A glutamate on a helix of eL18, a protein of the large ribosomal subunit, lies at the heart of the site considered here. The target comes from a Micrarchaeota archaeon, and the binder is a nanobody. The structures are computed, and every change in binding reflects how a prediction rates the mutant's interface, with nothing measured.

Target sequence: MKKSKFRGPENAELKALVAMLEKTARKSHSGVWATVAEFLQKPARVKKNKAVNLYKLEKIAKDGDTIVVPSVLLGVGELKKKITVAAFKASKSAREKLGKNLISVREMAEKNPEGKKVRIILG

Starting nanobody: QVQLVESGGGLVQVGGSLRLSCVVSGSISFLGLVGWYRQAPGKRREMVADIVSSGSTFYAGSVKGRFTISRDNAKKTSYLQMNNVKPEDTGVYYCRLINPSSYWGQGTQVTVSS

Predicted structure:
């Protein structure tokens, strides 16, 4: 099957998120949200293959960083750095370990439509 | 590293058509927000059209209905189809990526003659 993954998201929630991010990117000239929207339109297997564990964030992040993980955030490792993370999907373990430091991609884009100082992290 | 090269510019008669291309090369995984801009002599560079990865487009009012922007994400290329051109369309046309950085091409001259 040579079916393109560029038909857009398969569920209504993902489709709505992509549309919101694209509108934000155009209105605010934000390359971050344009790029996140472009990635989210990839097939589910690509998003899964680019999953990010906490130990990777601990290794590369600095205190005060704001990070978006447009793929899947997994809970292997520890995260002691003081950072804010938005994830498209997160495992139960990742959600428990980050607590209030984990927010949705929609929430981050709404609060920071220009994407200022937001780092995109993929696995 | 990342290079945008416009092509397809030249001389075109009023009412005619021209197709511009922008090829992106280098270490880049995503195009982001892709746009075309133009600059006429003595004027500021202005947005003509843009397109996001889903294919949703926006056009400046002066070109709406006459110009069509498109993109081919696999080939990392954007196109601007210019139809029914007018003298005011004369200028240097630039492609731009916003990803999260901003990249510009070198520009291609379009001259509309009667």
């Amino acid at each position: 099957m040579k079916k393109s993954k560029f038909r857009g998201p398969e569920n209504a929630e993902l489709k709505a998120l992509v549309a919101m991010l694209e509108k934000t990117a155009r209105k605010s000239h934000s390359g971050v949200w344009a790029t996140v929207a472009e990635f989210l339109q990839k097939p589910a297997r690509v998003k899964k293959n680019k999953a990010v564990n906490l130990y990777k964030l601990e290794k590369i992040a600095k205190d005060g960083d704001t990070i978006v993980v447009p793929s899947v955030l997994l809970g292997v490792g520890e995260l002691k750095k003081k950072i804010t993370v938005a994830a498209f999907k997160a495992s139960k373990s990742a959600r428990e370990k980050l607590g209030k430091n984990l927010i949705s991609v929609r929430e981050m884009a709404e609060k920071n439509p220009e994407g200022k100082k937001v780092r995109i992290i993929l696995g | 590293q990342v290079q945008l090269v416009e092509s397809g510019g030249g001389l075109v008669q009023v009412g005619g058509s021209l197709r511009l291309s922008c090829v992106v090369s280098g270490s880049i995984s995503f195009l982001g927000l892709v746009g075309w801009y133009r600059q006429a002599p003595g004027k500021r560079r202005e947005m003509v059209a843009d397109i996001v990865s889903s294919g949703s487009t926006f056009y400046a009012g002066s070109v709406k209905g006459r110009f069509t922007i498109s993109r081919d994400n696999a080939k990392k290329t954007s196109y601007l189809q210019m139809n029914n051109v007018k003298p005011e369309d004369t200028g240097v046309y630039y492609c731009r990526l916003i990803n999260p950085s901003s990249y510009w091409g070198q520009g291609t001259q379009v001259t509309v003659s009667s």

Numbering runs sequentially along each chain and follows no antibody scheme. At the start, the target's Glu38 takes hydrogen bonds from the nanobody's CDR1 backbone and forms a salt bridge with its framework residue Arg71. CDR2 meets the target's Glu22, Arg26 and Gln41, while CDR3 lies against its His29, Gly31 and Val32. All mutations are in the nanobody, and each mutant is compared with the template, the best design up to that point.

Should Phe30Leu be avoided? No, it is predicted to boost binding. In CDR1, the phenylalanine rests against the target's Thr35, Glu38, Phe39 and Lys42. Leucine keeps all but Lys42, so a smaller hydrophobic side chain may simply fit this helix surface better. The nanobody's Ser56 also gains a hydrogen bond to the target's Arg26, although its Ile98 leaves the target's His29. This mutant becomes the template.

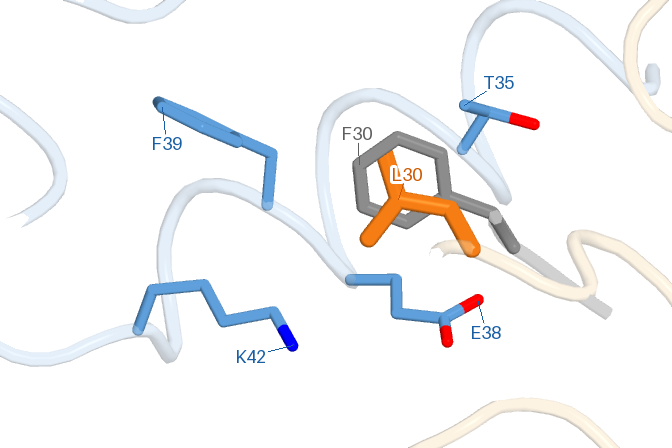
Phe30Leu beside the target's Thr35, Glu38, Phe39 and Lys42, with the old side chain gray, the new one orange and target residues blue. In every panel, a dashed line is a polar contact in that particular model; the discussion ignores those that don't recur across predictions.

Is Ser53Lys/Thr57Trp favourable or unfavourable for binding? Strongly unfavourable, by prediction. Ser53 in CDR2 hydrogen-bonds to the target's Glu22 and Gln41, whereas lysine only leans on Glu38 and Gln41. Position 57 merely grazes the target's Arg26 with either side chain. The lost hydrogen bonds are a plausible cause, but the tryptophan may contribute.

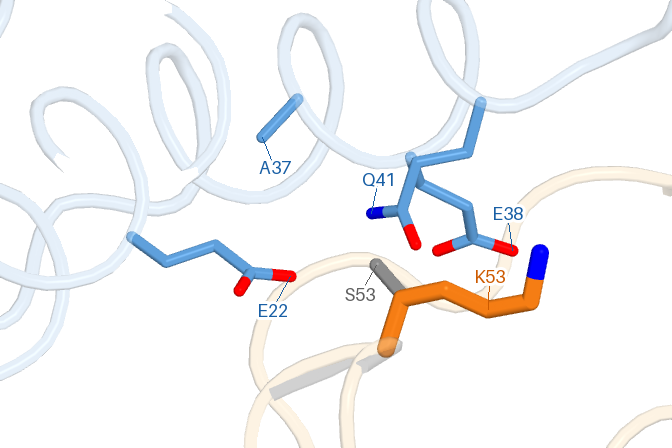
Ser53Lys with the target's Glu22, Ala37, Glu38 and Gln41.

Suppose Pro100Phe were present: would the nanobody become a poorer binder? Yes, a poorer one in the model. This CDR3 proline nestles against the target's hydrophobic Val32 and Ile120. Phenylalanine keeps Ile120 but trades Val32 for Thr35, which suggests that the compact, rigid proline ring suits the patch better.

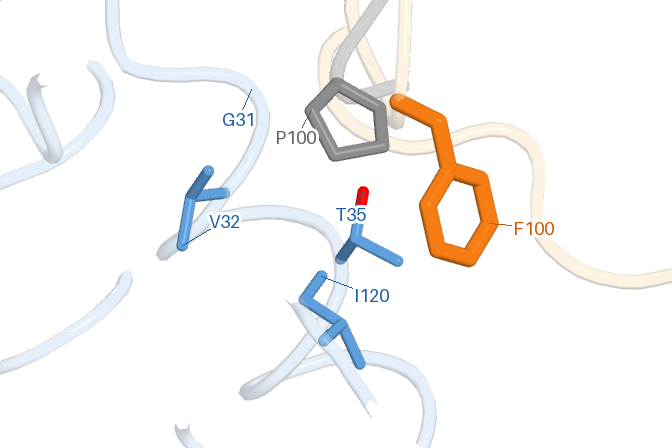
Pro100Phe with the target's Gly31, Val32, Thr35 and Ile120.

Does Leu30His/Leu31Asn give the target a stronger partner than the template? No, a much weaker one is predicted. His30 holds none of the leucine's contacts. Asn31 still hydrogen-bonds to the target's Glu38, as does the nanobody's Ser29 now, but Glu38 loses its links to Gly32 and Arg71. The new polar contacts apparently cannot replace the original CDR1 arrangement.

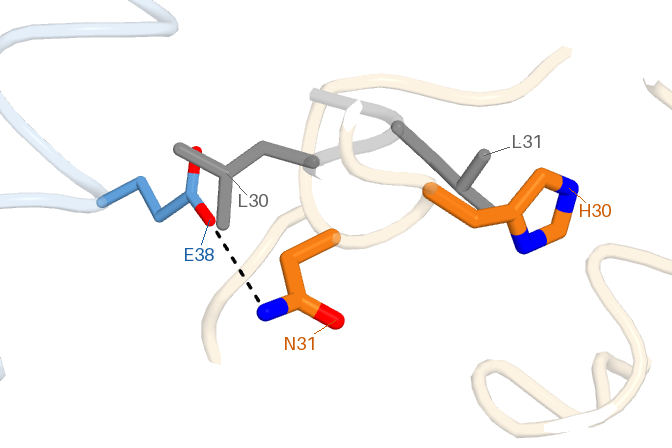
Leu30His/Leu31Asn near the target's Glu38, with the old binder laid onto the new pose.

Should Gly32Arg be avoided? Yes, predicted binding drops sharply. The arginine forms a salt bridge with the target's Glu38 and touches Thr35. However, the backbone hydrogen bonds from nanobody positions 31 and 32 to Glu38 vanish, and Leu30 leaves the target's Thr35 and Phe39. Glycine probably lets the loop approach the helix more closely than a side chain allows.

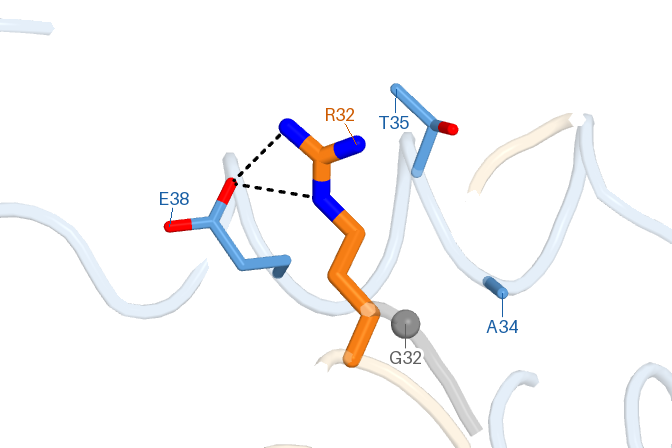
Gly32Arg with the target's Ala34, Thr35 and Glu38, the old binder laid onto the new pose.

Would Gly32Leu/Ser53Asp/Pro100Ser be favourable or unfavourable? It is predicted to be very unfavourable, and the model cannot place the nanobody reliably. In the template, these positions bond to the target's Glu38, bond to Glu22 and Gln41, and cover Val32 and Ile120, respectively. An aspartate near two glutamates could be repelled, but with all three loops altered the cause stays open.

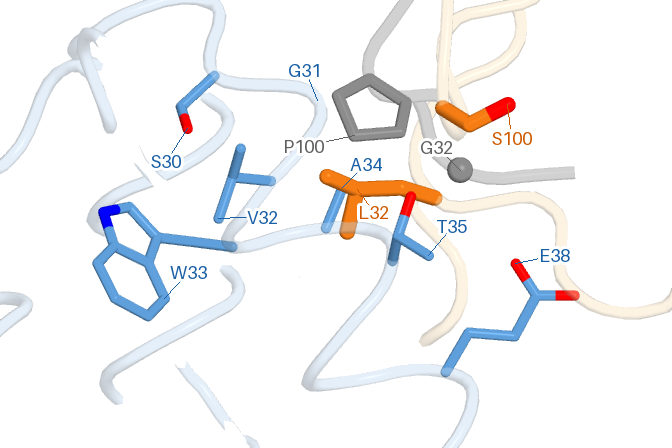
Gly32Leu and Pro100Ser by the target's Ser30 to Thr35 and Glu38, with the mutant laid onto the template's pose.

If Leu30Phe/Asp50Ser/Ser53Gly were present, would the binder be poorer? Yes, far poorer by prediction, with no trustworthy pose. Phe30 was tolerated in the starting design, so suspicion falls on CDR2. There, Ser50 lacks the charge for a salt bridge with the target's Arg26, and Gly53 has no hydroxyl to offer Glu22 and Gln41.

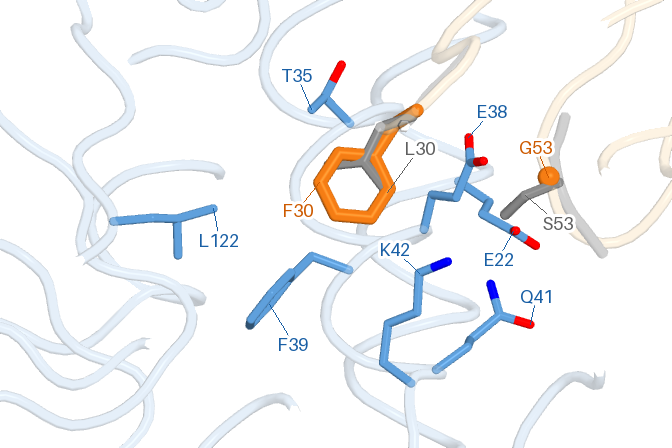
Leu30Phe and Ser53Gly with the target's Glu22, Thr35, Glu38, Phe39, Gln41, Lys42 and Leu122.

Would Ser54Asn/Pro100Ser make a stronger partner for the target? No, the computed result is a much weaker one. Ser54 in CDR2 grips the target's Glu22 through both backbone and side chain, while asparagine only rests against it. Ser100 gives up the target's Val32 and Ile120 and just brushes Thr35. Either loss could account for the decline.

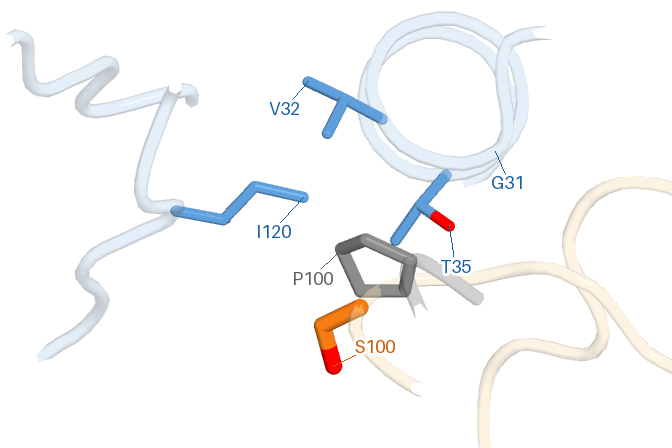
Pro100Ser with the target's Gly31, Val32, Thr35 and Ile120.

Is Gly32Phe/Ser54Gly/Ile98Phe a combination to avoid? Yes, predicted binding falls steeply and the pose becomes uncertain. Aromatic rings replace the glycine that bonds to the target's Glu38 and the CDR3 isoleucine that lies on its Gly31, while the hydroxyl serving Glu22 disappears. Crowding is plausible, though no contacts are available to confirm it.

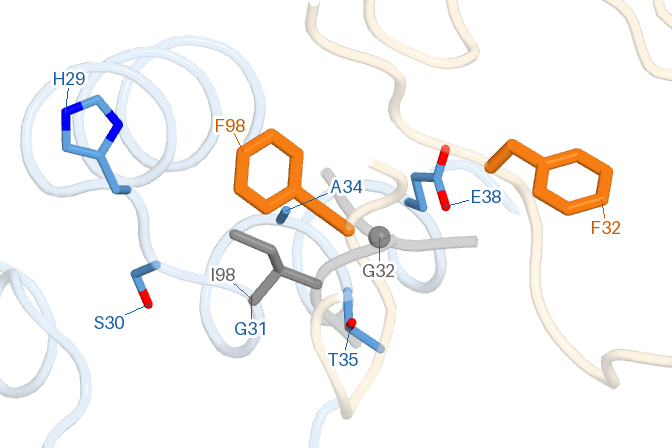
Gly32Phe and Ile98Phe with the target's His29, Ser30, Gly31, Ala34, Thr35 and Glu38.

Does Ser53Lys/Ser54Lys/Thr57Gln count as favourable or unfavourable? Unfavourable, according to the prediction. Lys53 forms a salt bridge with the target's Glu22, but both serines' hydrogen bonds are gone and Lys54 finds no lasting contact. Gln57 stays marginal, and the nanobody's Ser56 loses a hydrogen bond to the target's Arg26. Opposite charge seems a poor substitute for short, well-placed hydrogen bonds.

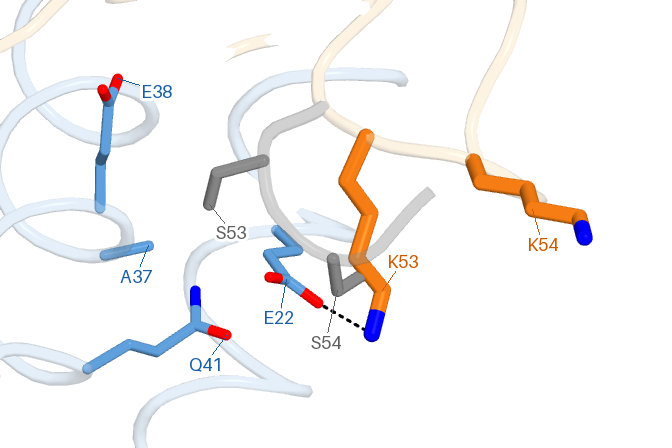
Ser53Lys and Ser54Lys with the target's Glu22, Ala37, Glu38 and Gln41.

Suppose the nanobody carried Asp50Gly: would it bind more poorly? Yes, it is expected to. The salt bridge with the target's Arg26 disappears and the pose shifts. The nanobody's Ser56 loses a hydrogen bond to that arginine, and CDR3 slips off the target's Gly31 and Val32. The aspartate thus appears to help orient the whole binder.

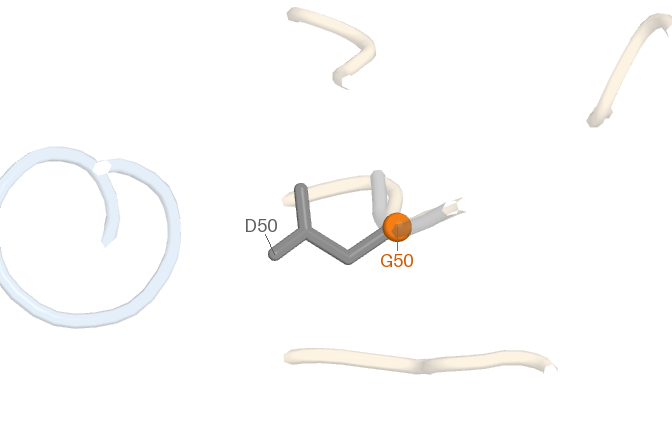
Asp50Gly, with the old binder laid onto the new pose and no target residue close enough to be drawn.

Does Thr57Ile/Ile98Met offer the target a stronger partner than the template? Yes, a stronger one is predicted. Ile57 only skims the target's Arg26, as threonine did, and Met98 lies on the target's Gly31, as isoleucine did. These contacts do not explain the gain, and neither mutation can be credited alone. Both enter the template.

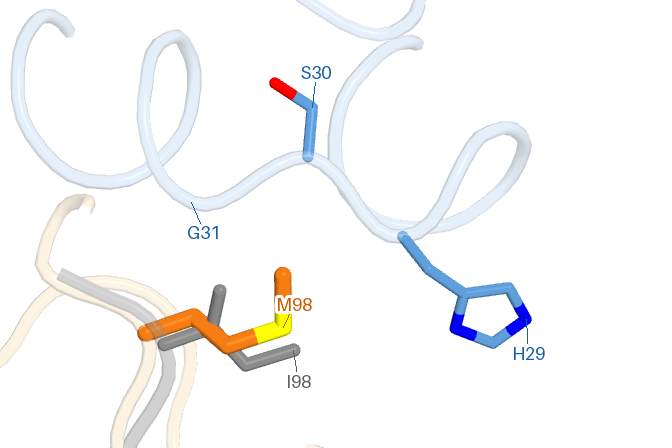
Ile98Met with the target's His29, Ser30 and Gly31.

Should Ser53Asn/Asn99Ser/Ser101Gly be avoided? No, it improves predicted binding. Asn53 gives up the hydrogen bond to the target's Glu22 but keeps one to Gln41 and packs against Gln41 and Glu38. In CDR3, Ser99 hydrogen-bonds to the target's Thr35, which asparagine hardly reached, while position 101 remains out of steady contact. The nanobody's Asp50, Ser56 and Phe58 also engage the target's Arg26 more fully. The gain belongs to the three mutations together, and all join the template.

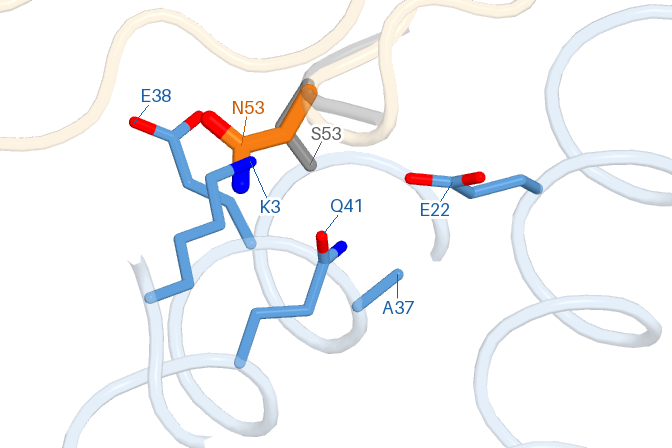
Ser53Asn with the target's Lys3, Glu22, Ala37, Glu38 and Gln41.

Is Leu30Ile/Gly32Pro favourable or unfavourable? Highly unfavourable in the model. Ile30 touches the target's Glu38 but no longer Thr35 or Phe39. Pro32 meets the target's Ala34 and Thr35, yet has no backbone NH to donate to Glu38. The nanobody's Leu31 and Arg71 lose their bonds to that glutamate too, and Ser99 lets go of Thr35, suggesting a displaced CDR1.

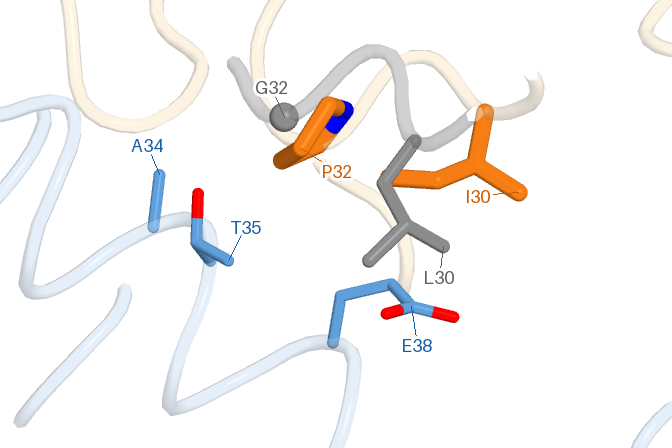
Leu30Ile/Gly32Pro with the target's Ala34, Thr35 and Glu38, the old binder laid onto the new pose.

With Ile51Gln/Phe58Trp/Met98Glu present, would the nanobody be a poorer binder? Yes, much poorer by prediction, and no dependable pose emerges. In the template, Ile51 is barely in reach of the target's Arg26, Phe58 packs against that arginine, and Met98 now rests on the target's His29 and Ser30. A bulkier ring or newly polar side chains might upset this fit, but their effects cannot be separated.

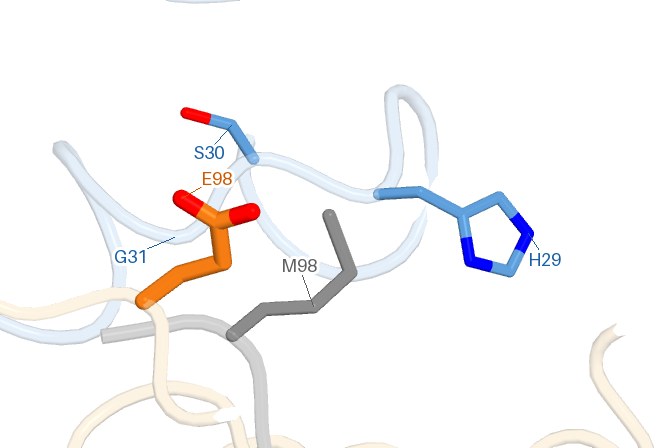
Met98Glu with the target's His29, Ser30 and Gly31.

Would the target find a stronger partner in Leu30Asn/Leu31His? No, a far weaker one is expected. Asn30 keeps contact with the target's Glu38 but loses Thr35 and Phe39. His31 preserves the backbone hydrogen bond to Glu38 and packs against it, yet the salt bridge from the nanobody's Arg71 breaks. Polar replacements for this leucine pair again seem to unsettle the loop.

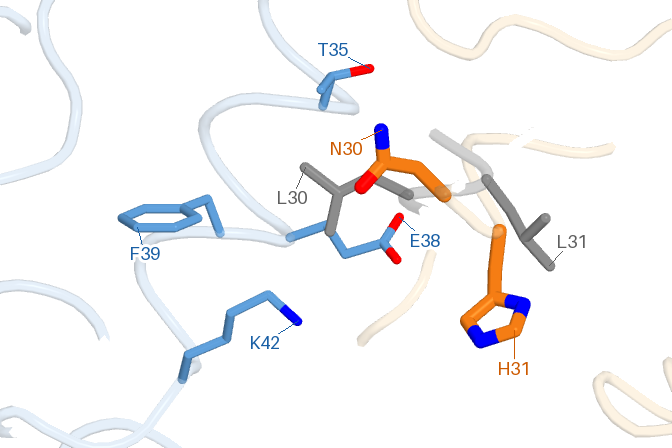
Leu30Asn/Leu31His with the target's Thr35, Glu38, Phe39 and Lys42.

Is Leu31Ala/Ile51Leu/Ser56Gly best avoided? Yes, modelled binding drops a long way. Ala31 touches the target's Glu38, but that glutamate loses its bonds to nanobody positions 31, 32 and 71. Gly56 forfeits both hydrogen bonds to the target's Arg26, and Leu51 makes no steady contact. Although Leu31 binds through its backbone, its side chain may help shape CDR1.

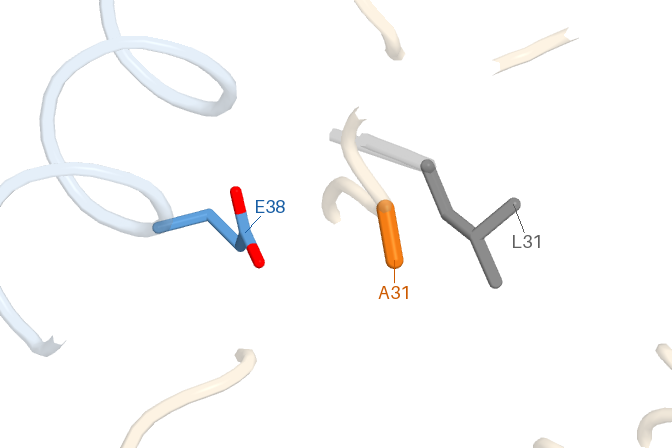
Leu31Ala beside the target's Glu38.

Does Leu33Val/Ser56Arg prove favourable or unfavourable? The prediction is strongly unfavourable. Val33 in CDR1 packs against the target's Arg26, which leucine only brushed. Arg56, however, loses the serine's hydrogen bonds to Arg26, perhaps through its bulk or like charge. CDR3 also loses its bond to the target's Thr35 and its contact with Ile120.

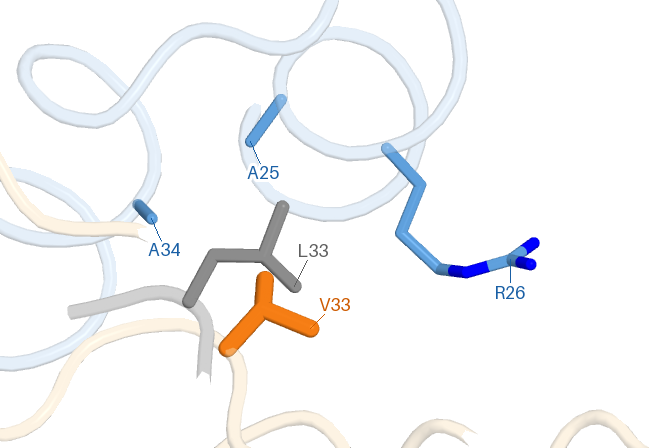
Leu33Val with the target's Ala25, Arg26 and Ala34.

The best design overall carries Phe30Leu/Ser53Asn/Thr57Ile/Ile98Met/Asn99Ser/Ser101Gly. It is predicted to bind far better than the starting nanobody, and its interface is modelled with confidence.

Final nanobody: QVQLVESGGGLVQVGGSLRLSCVVSGSISLLGLVGWYRQAPGKRREMVADIVNSGSIFYAGSVKGRFTISRDNAKKTSYLQMNNVKPEDTGVYYCRLMSPGSYWGQGTQVTVSS

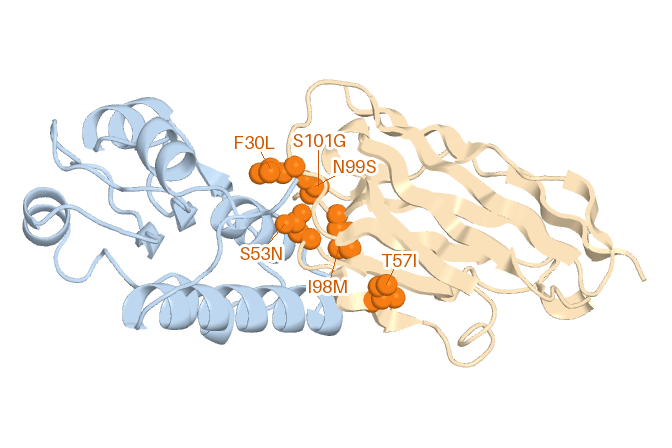
The final complex, with the target pale blue, the binder pale orange and the side chains that differ from the start as orange spheres.

Against this target, the predictions favor a CDR1 that lies close to the helix. Leucine at nanobody position 30 covers the target's Thr35 and Phe39, while Leu31 and Gly32 present their backbone to the target's Glu38, supported by framework Arg71. In CDR2, they favor Asp50, Ser56 and Phe58 around the target's Arg26, Ser54 for its Glu22, and a short, neutral hydrogen-bonding residue at 53 for its Gln41. In CDR3, they favor the compact Pro100 on the target's Val32 and Ile120. The best design also has Met98 against the target's His29 and Ser30, and Ser99 bonded to its Thr35, though neither is tested alone.

Single mutations argue against arginine at nanobody position 32, an aromatic ring at 100 and removal of the acid at 50. Combined mutants suggest, less directly, avoiding any other side chain at 32, polar residues at 30 and 31, and long basic residues at 53, 54 and 56. Although the site is rich in charges, the predictions favor keeping its close hydrogen bonds and existing salt bridges over adding new charged partners.